How do you grip a helical surface where greasy side chains lie among charged ones? Covering hydrocarbon is generally favorable, but covering a charge strips away water that something must replace. That is the problem posed by our target, a BAG domain-containing protein from flowering plants (Mesangiospermae). Every structure and binding effect here is computed rather than measured.

The target sequence: MRKNSRIQSAHRAISSVTMEVDKLAEQVSAIEKSISSGIKVPEVQITTLIEMLMRQALKLDSISAEGDATSLKNLQGKRVQKCVETLDVLKISNAKVKPVIVTTKWETFDPPRALAQWEIFD

The starting binder, a nanobody: EVQLVESGGGQVETGGSLRLSCQASGSAGVLVGEAWFRQRPGKEREFVATIMGASYNGTYGSSVKGRFTISRDNAKSTVYLQMNSLKPEDTAVYYCYATEFARWSWGQGTQVTVSS

This is the structural model for those sequences.
């Protein structure tokens, strides 16, 4: 039995986690862009991503990696950690984003100036 | 190697409180991130809470938000999970999970049993 069978099995498992982390990292980037553009996201979207990333950390921990697979496993672990750290910071930034409503419907001759009183609440 | 030791589990009635502790020892400097997971009977491990950066600023799973609080005491290298308003559904083995510079560690688990 070639020793490569265990290494190939670890590589496949790490590849599966890598694909999931890639998908989650894209969502982190999308949230980061939304918040930086002044668009508030639901907090549950951020906390759900954190939970999904922590589940990938759990999967990585279960993989027994040897040889070259060890460095690949460690790389994905660092990516998960960075993503969770980023989301934690974004949760704070997101809380500071104010909702904005723009009222545009009116057909009268002179609109009232007091539209600011009709801002959306959280 | 970082070793994590959980304590504070036990049996409590519905509505009661428990405080779990997870103490880190070994080669640890400052832990980078800490989390709690739990495994309820017949279910897979599930996320409970995590803390990054300042203590008391945690992120929680929806089933425990508002009832559980994660915090950190850096002087003692310890992370806590304060569990209030406990329900029978909270019965599980609770696991501490920590990373120290890309090194992953689990505690042995501590049993929490919430009786009716």
């Amino acid at each position: 039995m070639r020793k490569n069978s265990r290494i190939q099995s670890a590589h496949r498992a790490i590849s599966s986690v890598t694909m999931e982390v890639d998908k989650l990292a894209e969502q982190v980037s999308a949230i980061e862009k939304s918040i930086s553009s002044g668009i508030k996201v639901p907090e549950v979207q951020i906390t759900t991503l954190i939970e999904m990333l922590m589940r990938q950390a759990l999967k990585l921990d279960s993989i027994s990696a040897e040889g070259d697979a060890t460095s690949l496993k460690n790389l994905q672990g660092k990516r998960v950690q960075k993503c969770v750290e980023t989301l934690d910071v974004l949760k704070i930034s997101n809380a500071k984003v104010k909702p904005v409503i723009v009222t545009t419907k009116w057909e009268t001759f002179d609109p009232p100036r007091a539209l600011a009183q009709w801002e959306i609440f959280d | 190697e970082v070793q994590l030791v959980e304590s504070g589990g036990g049996q409590v009635e519905t509505g009661g409180s428990l405080r779990l502790s997870c103490q880190a020892s070994g080669s640890a400097g400052v832990l980078v991130g800490e989390a709690w997971f739990r495994q309820r009977p017949g279910k897979e491990r599930e996320f409970v809470a995590t803390i990054m950066g300042a203590s008391y600023n945690g992120t929680y799973g929806s089933s425990v938000k508002g009832r559980f609080t994660i915090s950190r005491d850096n002087a003692k290298s310890t992370v806590y999970l304060q569990m209030n308003s406990l329900k029978p559904e909270d019965t599980a083995v609770y696991y501490c999970y920590a990373t120290e510079f890309a090194r992953w560690s689990w505690g042995q688990g501590t049993q929490v049993t919430v009786s009716s």

Numbering is sequential along each chain, with no antibody scheme. At the outset, binder framework residues cover target M54 and L58, the CDR2 loop reaches target I50, V84 and K91, and CDR3 lies against target M54, A57, G77 and K78.

Is the Y97E mutant predicted to be a better binder than the starting design?

Prediction: No, worse. In CDR3, the binder's tyrosine rests on target M54 and A57. The mutant cannot be placed reliably, so its contacts are unknown, but a carboxylate plausibly suits that nonpolar patch poorly.

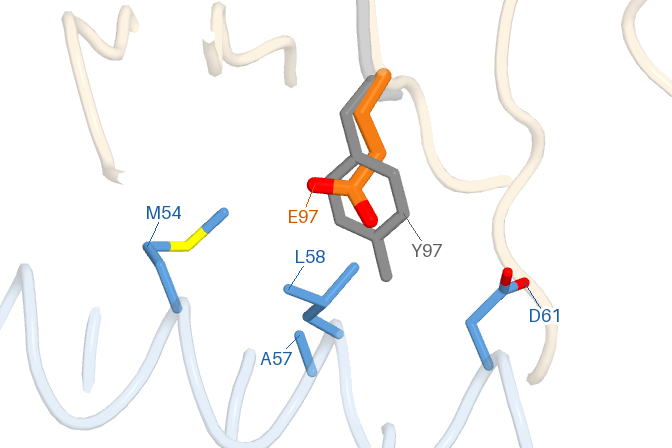
Y97E, laid onto the earlier pose, with the old side chain gray, the new one orange, and target M54, A57, L58 and D61 blue. Only one of the repeated predictions is pictured each time, with dashes for its possible hydrogen bonds; a bond that most other predictions lack is treated as absent in the text.

Which better describes F101K with A102G, a stronger binder or a weaker one?

Prediction: Stronger, and both CDR3 substitutions are kept. Binder F101 has no lasting contact, while lysine grazes target K78 and Q81. Binder position 102 trades packing on target K78 for a backbone hydrogen bond to Q81. Glycine's flexibility may allow that bond, though neither substitution is tested alone.

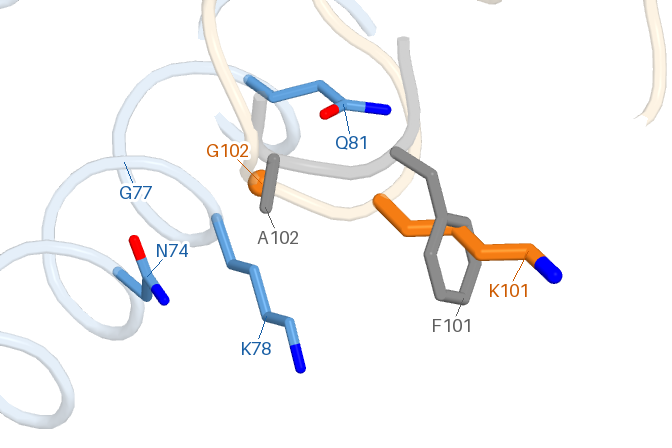
F101K and A102G beside target N74, G77, K78 and Q81.

Is there any binding penalty from M52W with S55K?

Prediction: Yes, a penalty. In CDR2, tryptophan keeps methionine's contacts with target V84, E85 and D88 and adds Q81. Lysine, however, gives up serine's hydrogen bond to target D88 and its packing on I92. Putting a positive charge near an acid does not guarantee a salt bridge.

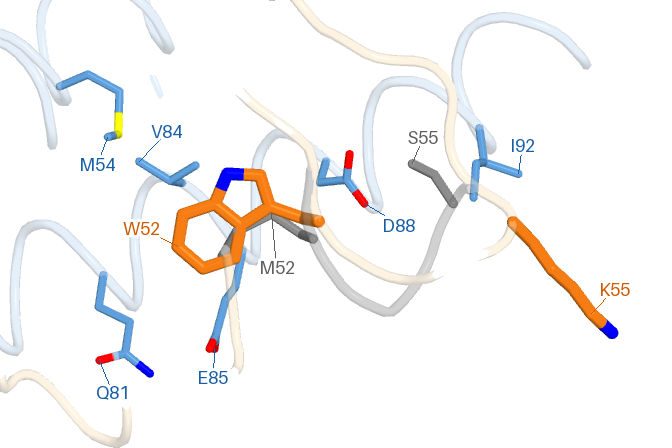
M52W and S55K with target Q81, V84, E85, D88 and I92.

Does G53N with K101W reduce binding?

Prediction: Yes, it does. Binder N53 and A54 gain backbone hydrogen bonds to target D88, while tryptophan, like lysine, only brushes target K78 and Q81. Elsewhere, binder M52 and W106 lose packing on target E85 and D61, respectively. Those losses may outweigh the new bonds.

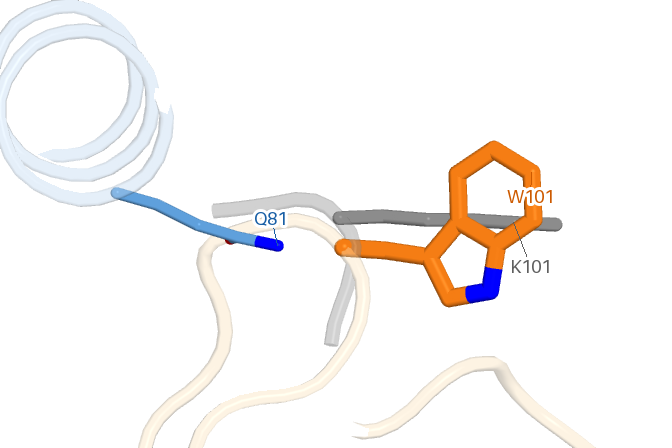
K101W beside target Q81.

How is binding affected by G58E with T59N?

Prediction: Negatively. Both CDR2 positions keep their hydrogen bonds to target K91, and asparagine sits against target T47 and I50 as threonine does. The contacts do not explain the decline.

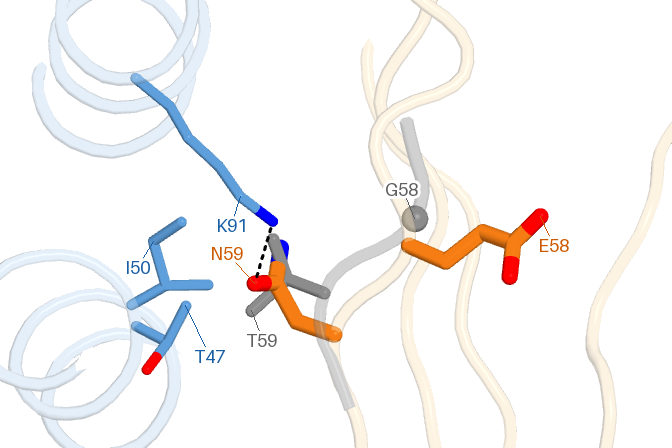
G58E and T59N with target T47, I50 and K91.

Is A54R better, worse or the same as the best design so far?

Prediction: Worse. The CDR2 alanine lightly touches target V89, whereas arginine finds no stable partner. Binder F37 also loses contact with target L58, and binder M52 with target D88, suggesting that the long, charged side chain disturbs the wider fit.

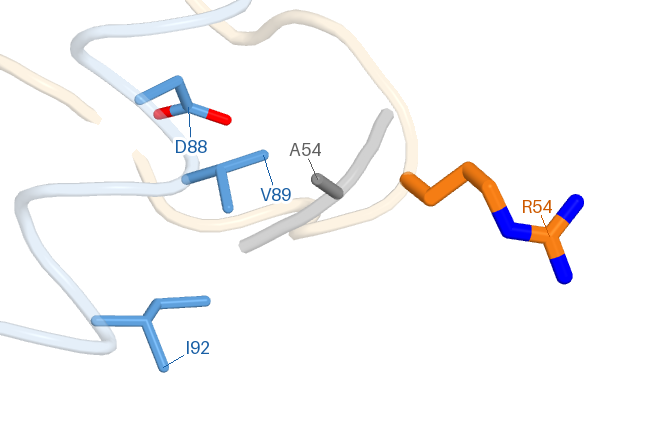
A54R near target D88, V89 and I92.

Is the mutant carrying T99L and W104S predicted to be the better binder?

Prediction: Yes, and both CDR3 substitutions carry forward. Leucine keeps threonine's packing on target Q81 without its hydrogen bond. Serine exchanges tryptophan's broad contact with target M54, A57, G77, V80 and Q81 for contact with D61.

Meanwhile, binder A54 and K101 gain backbone hydrogen bonds to target D88 and Q81, respectively, although binder M52 lets go of target E85 and binder G58 loses its bond to target K91. Perhaps removing the bulky ring lets the loops settle more favorably.

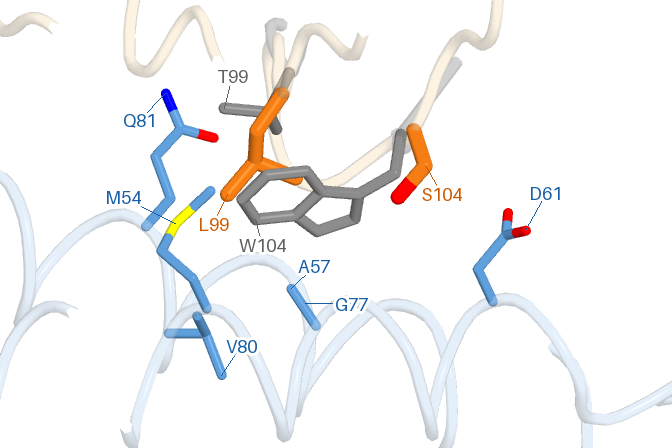
T99L and W104S with target M54, A57, D61, G77, V80 and Q81.

Do L99S and K101T together make a stronger binder or a weaker one?

Prediction: A weaker one. Leucine's packing and lysine's backbone hydrogen bond, both at target Q81, dwindle to glancing contacts, and binder S104 slips away from target D61. CDR3 appears to loosen its hold.

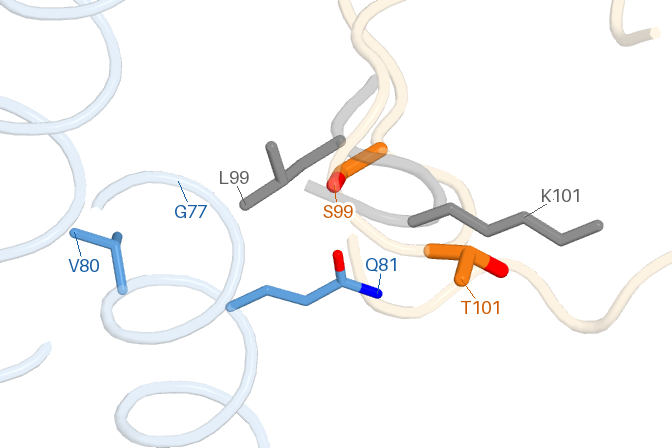
L99S and K101T near target G77, V80 and Q81.

Any binding penalty from M52L?

Prediction: None; it is a bonus, and leucine stays. It retains methionine's contacts with target V84 and D88 and also reaches I50. Binder G53 gains a backbone hydrogen bond to target D88, and binder S104 switches from packing to hydrogen bonding with target D61, though binder K101 loses its bond to target Q81. Leucine's branched end probably fits better between the target's nonpolar I50 and V84.

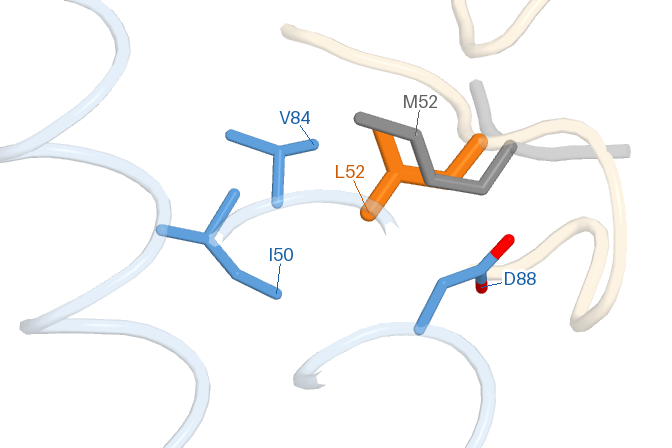
M52L with target I50, V84 and D88.

Does S55T with Y97N reduce binding?

Prediction: Yes, greatly. Threonine preserves serine's hydrogen bonds to target D88 and its contact with I92, but asparagine loses tyrosine's packing on target M54. Given the Y97E result, the missing ring is the likelier cause, though threonine could contribute.

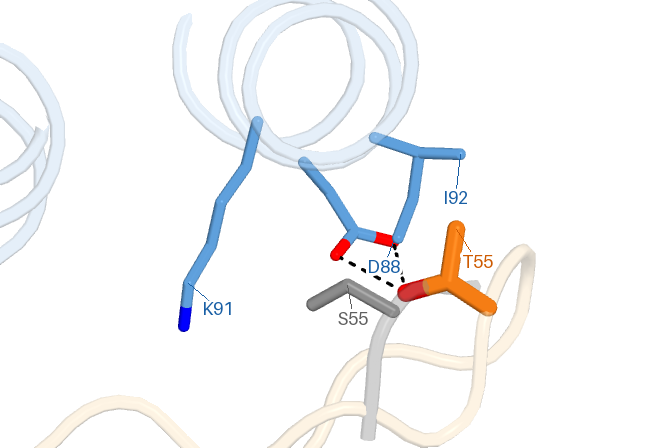
S55T beside target D88, K91 and I92.

How does N57F affect binding?

Prediction: Hardly at all, so the best design so far keeps asparagine. Either CDR2 side chain leans on target K91, and the aromatic ring finds no additional partner.

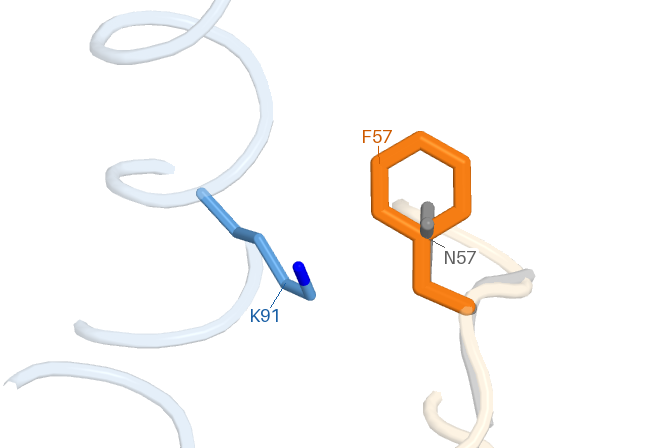
N57F beside target K91.

Would you call Y97R with L99F better, worse or the same?

Prediction: Much worse. Arginine leaves target M54 to form a salt bridge with D61, while phenylalanine contacts target M54 in place of Q81. Binder W106 gains packing on target D61, but binder F37 loses target M54, and the hydrogen bonds from binder G53 and S104 disappear. A new salt bridge seems poor compensation for rearranging the nonpolar center.

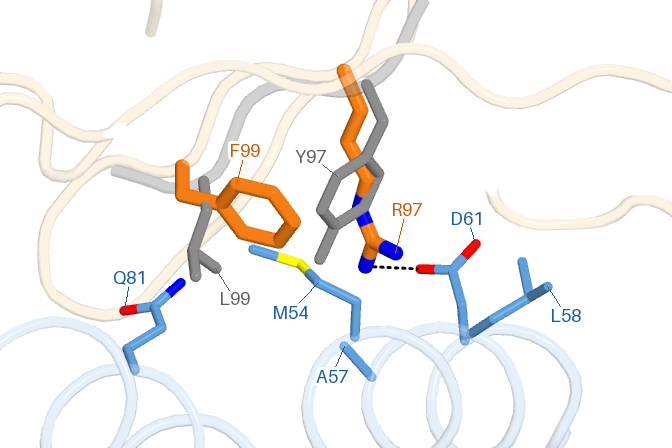
Y97R and L99F with target M54, A57, L58, D61 and Q81.

Is L52I with G102S expected to beat the best design so far?

Prediction: No, it is far worse. Isoleucine keeps target V84 and D88 but misses I50, and serine loses glycine's backbone hydrogen bond to target Q81. Binder G53 also loses its bond to target D88, although binder F47 picks up target R55. Moving a side-chain branch, restricting the backbone, or both may be responsible.

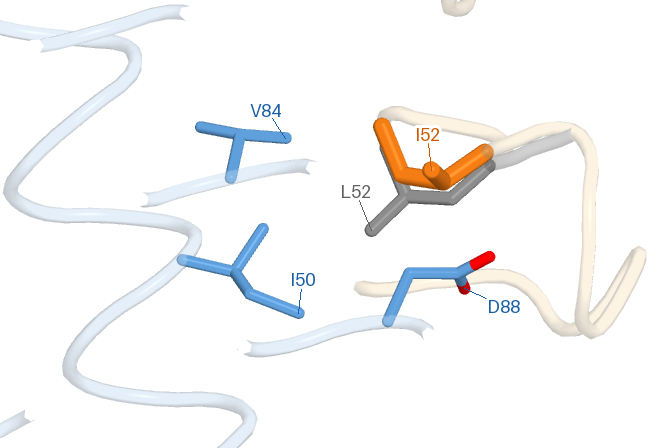
L52I with target I50, V84 and D88.

Which describes T59L, a stronger binder or a weaker one?

Prediction: A far weaker one. Leucine still meets target T47 and I50, but binder V32 loses target Q81, binder L52 loses target V84, and binder S104 loses its bond to target D61. Changes across all three loops suggest that the larger side chain shifts the whole binder.

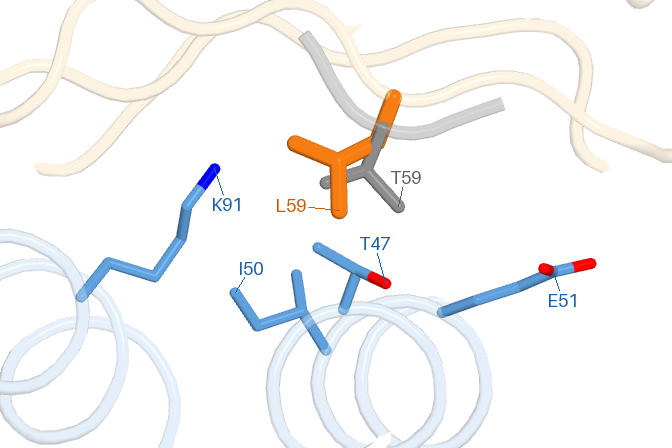
T59L among target T47, I50, E51 and K91.

Do G58S and S104F carry a binding penalty?

Prediction: Yes, a large one. Binder position 58 loses its faint contact with target K91. Phenylalanine lies against target A57 and G77, as the original tryptophan does, but forfeits serine's hydrogen bond to D61. This fits a preference for something small and polar at binder position 104, though losing the glycine may also matter.

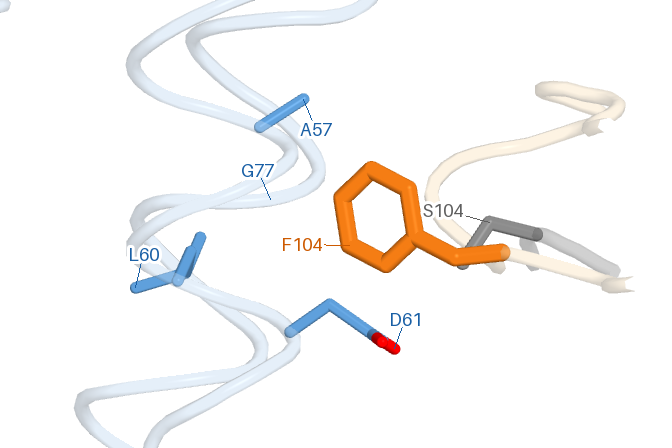
S104F with target A57, L60, D61 and G77.

Does V32N with S55H reduce binding?

Prediction: Yes, sharply. In CDR1, asparagine only skims target Q81 and E85, where valine packs. Histidine loses serine's hold on target D88 and I92, the neighboring binder G53 and A54 lose their bonds to D88, and binder L52 leaves target I50. New hydrogen bonds to target K91 and Q81 apparently cannot make up the difference.

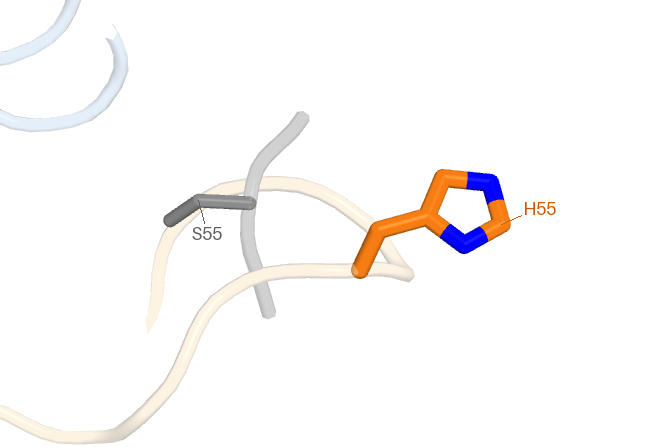
S55H, with the old binder laid onto the new pose and no target residue close enough to draw.

How is binding affected by V32I with N57S?

Prediction: Positively, and both are kept. Isoleucine retains valine's contacts with target Q81 and E85 and extends to V84. Serine replaces asparagine's packing on target K91 with a hydrogen bond. The extra carbon and the hydroxyl each find a suitable partner, so either could account for the gain.

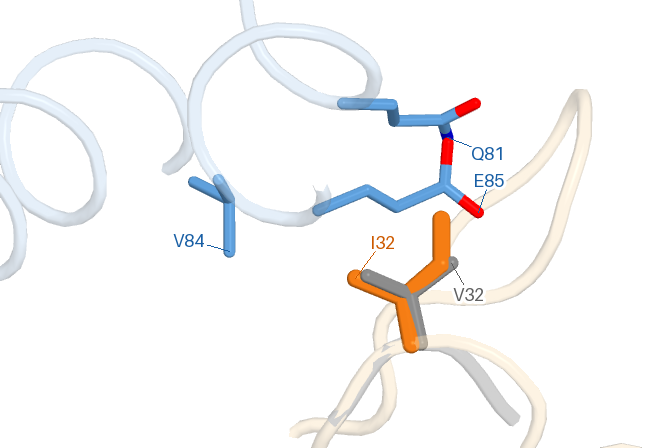
V32I with target Q81, V84 and E85.

That mutant is the best design overall, combining V32I, M52L, N57S, T99L, F101K, A102G and W104S. It is predicted to bind far better than the starting nanobody, with a confidently modelled interface.

Its sequence: EVQLVESGGGQVETGGSLRLSCQASGSAGVLIGEAWFRQRPGKEREFVATILGASYSGTYGSSVKGRFTISRDNAKSTVYLQMNSLKPEDTAVYYCYALEKGRSSWGQGTQVTVSS

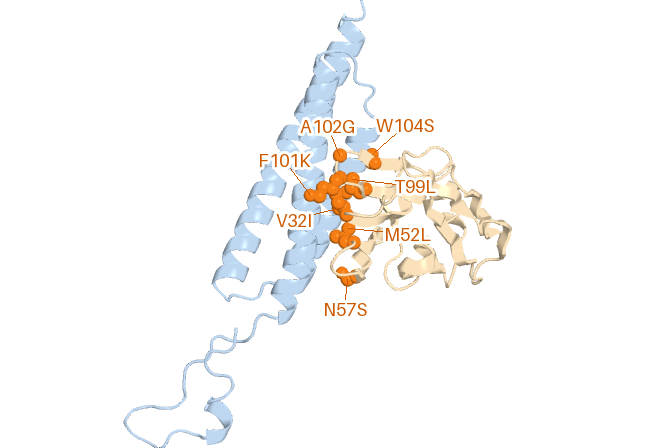
The final complex, with the target pale blue, the binder pale orange and the side chains that differ from the start as orange spheres.

So what does this target want? The predictions favor a nonpolar center, with binder F37, F47, Y97 and W106 covering the patch formed by target M54 and L58. Nearby, they favor medium-sized aliphatic side chains: binder L52 against target I50 and V84, binder I32 against target V84, and binder L99 against target Q81.

Around that center, they favor small residues and backbone hydrogen bonds. Binder G53, A54 and S55 engage target D88, while the CDR3 backbone around G102 engages target Q81. Binder S57 and S104 bond to target K91 and D61, respectively, and binder K101 pairs with target E85.

In the binder, the predictions argue against replacing Y97 with a charged or small polar residue, putting leucine in place of T59, or adding bulk at positions 54, 55 and 104. The evidence is most direct at positions 52, 54, 59 and 97, where single substitutions change the outcome; the other preferences are inferred from paired substitutions or modelled contacts.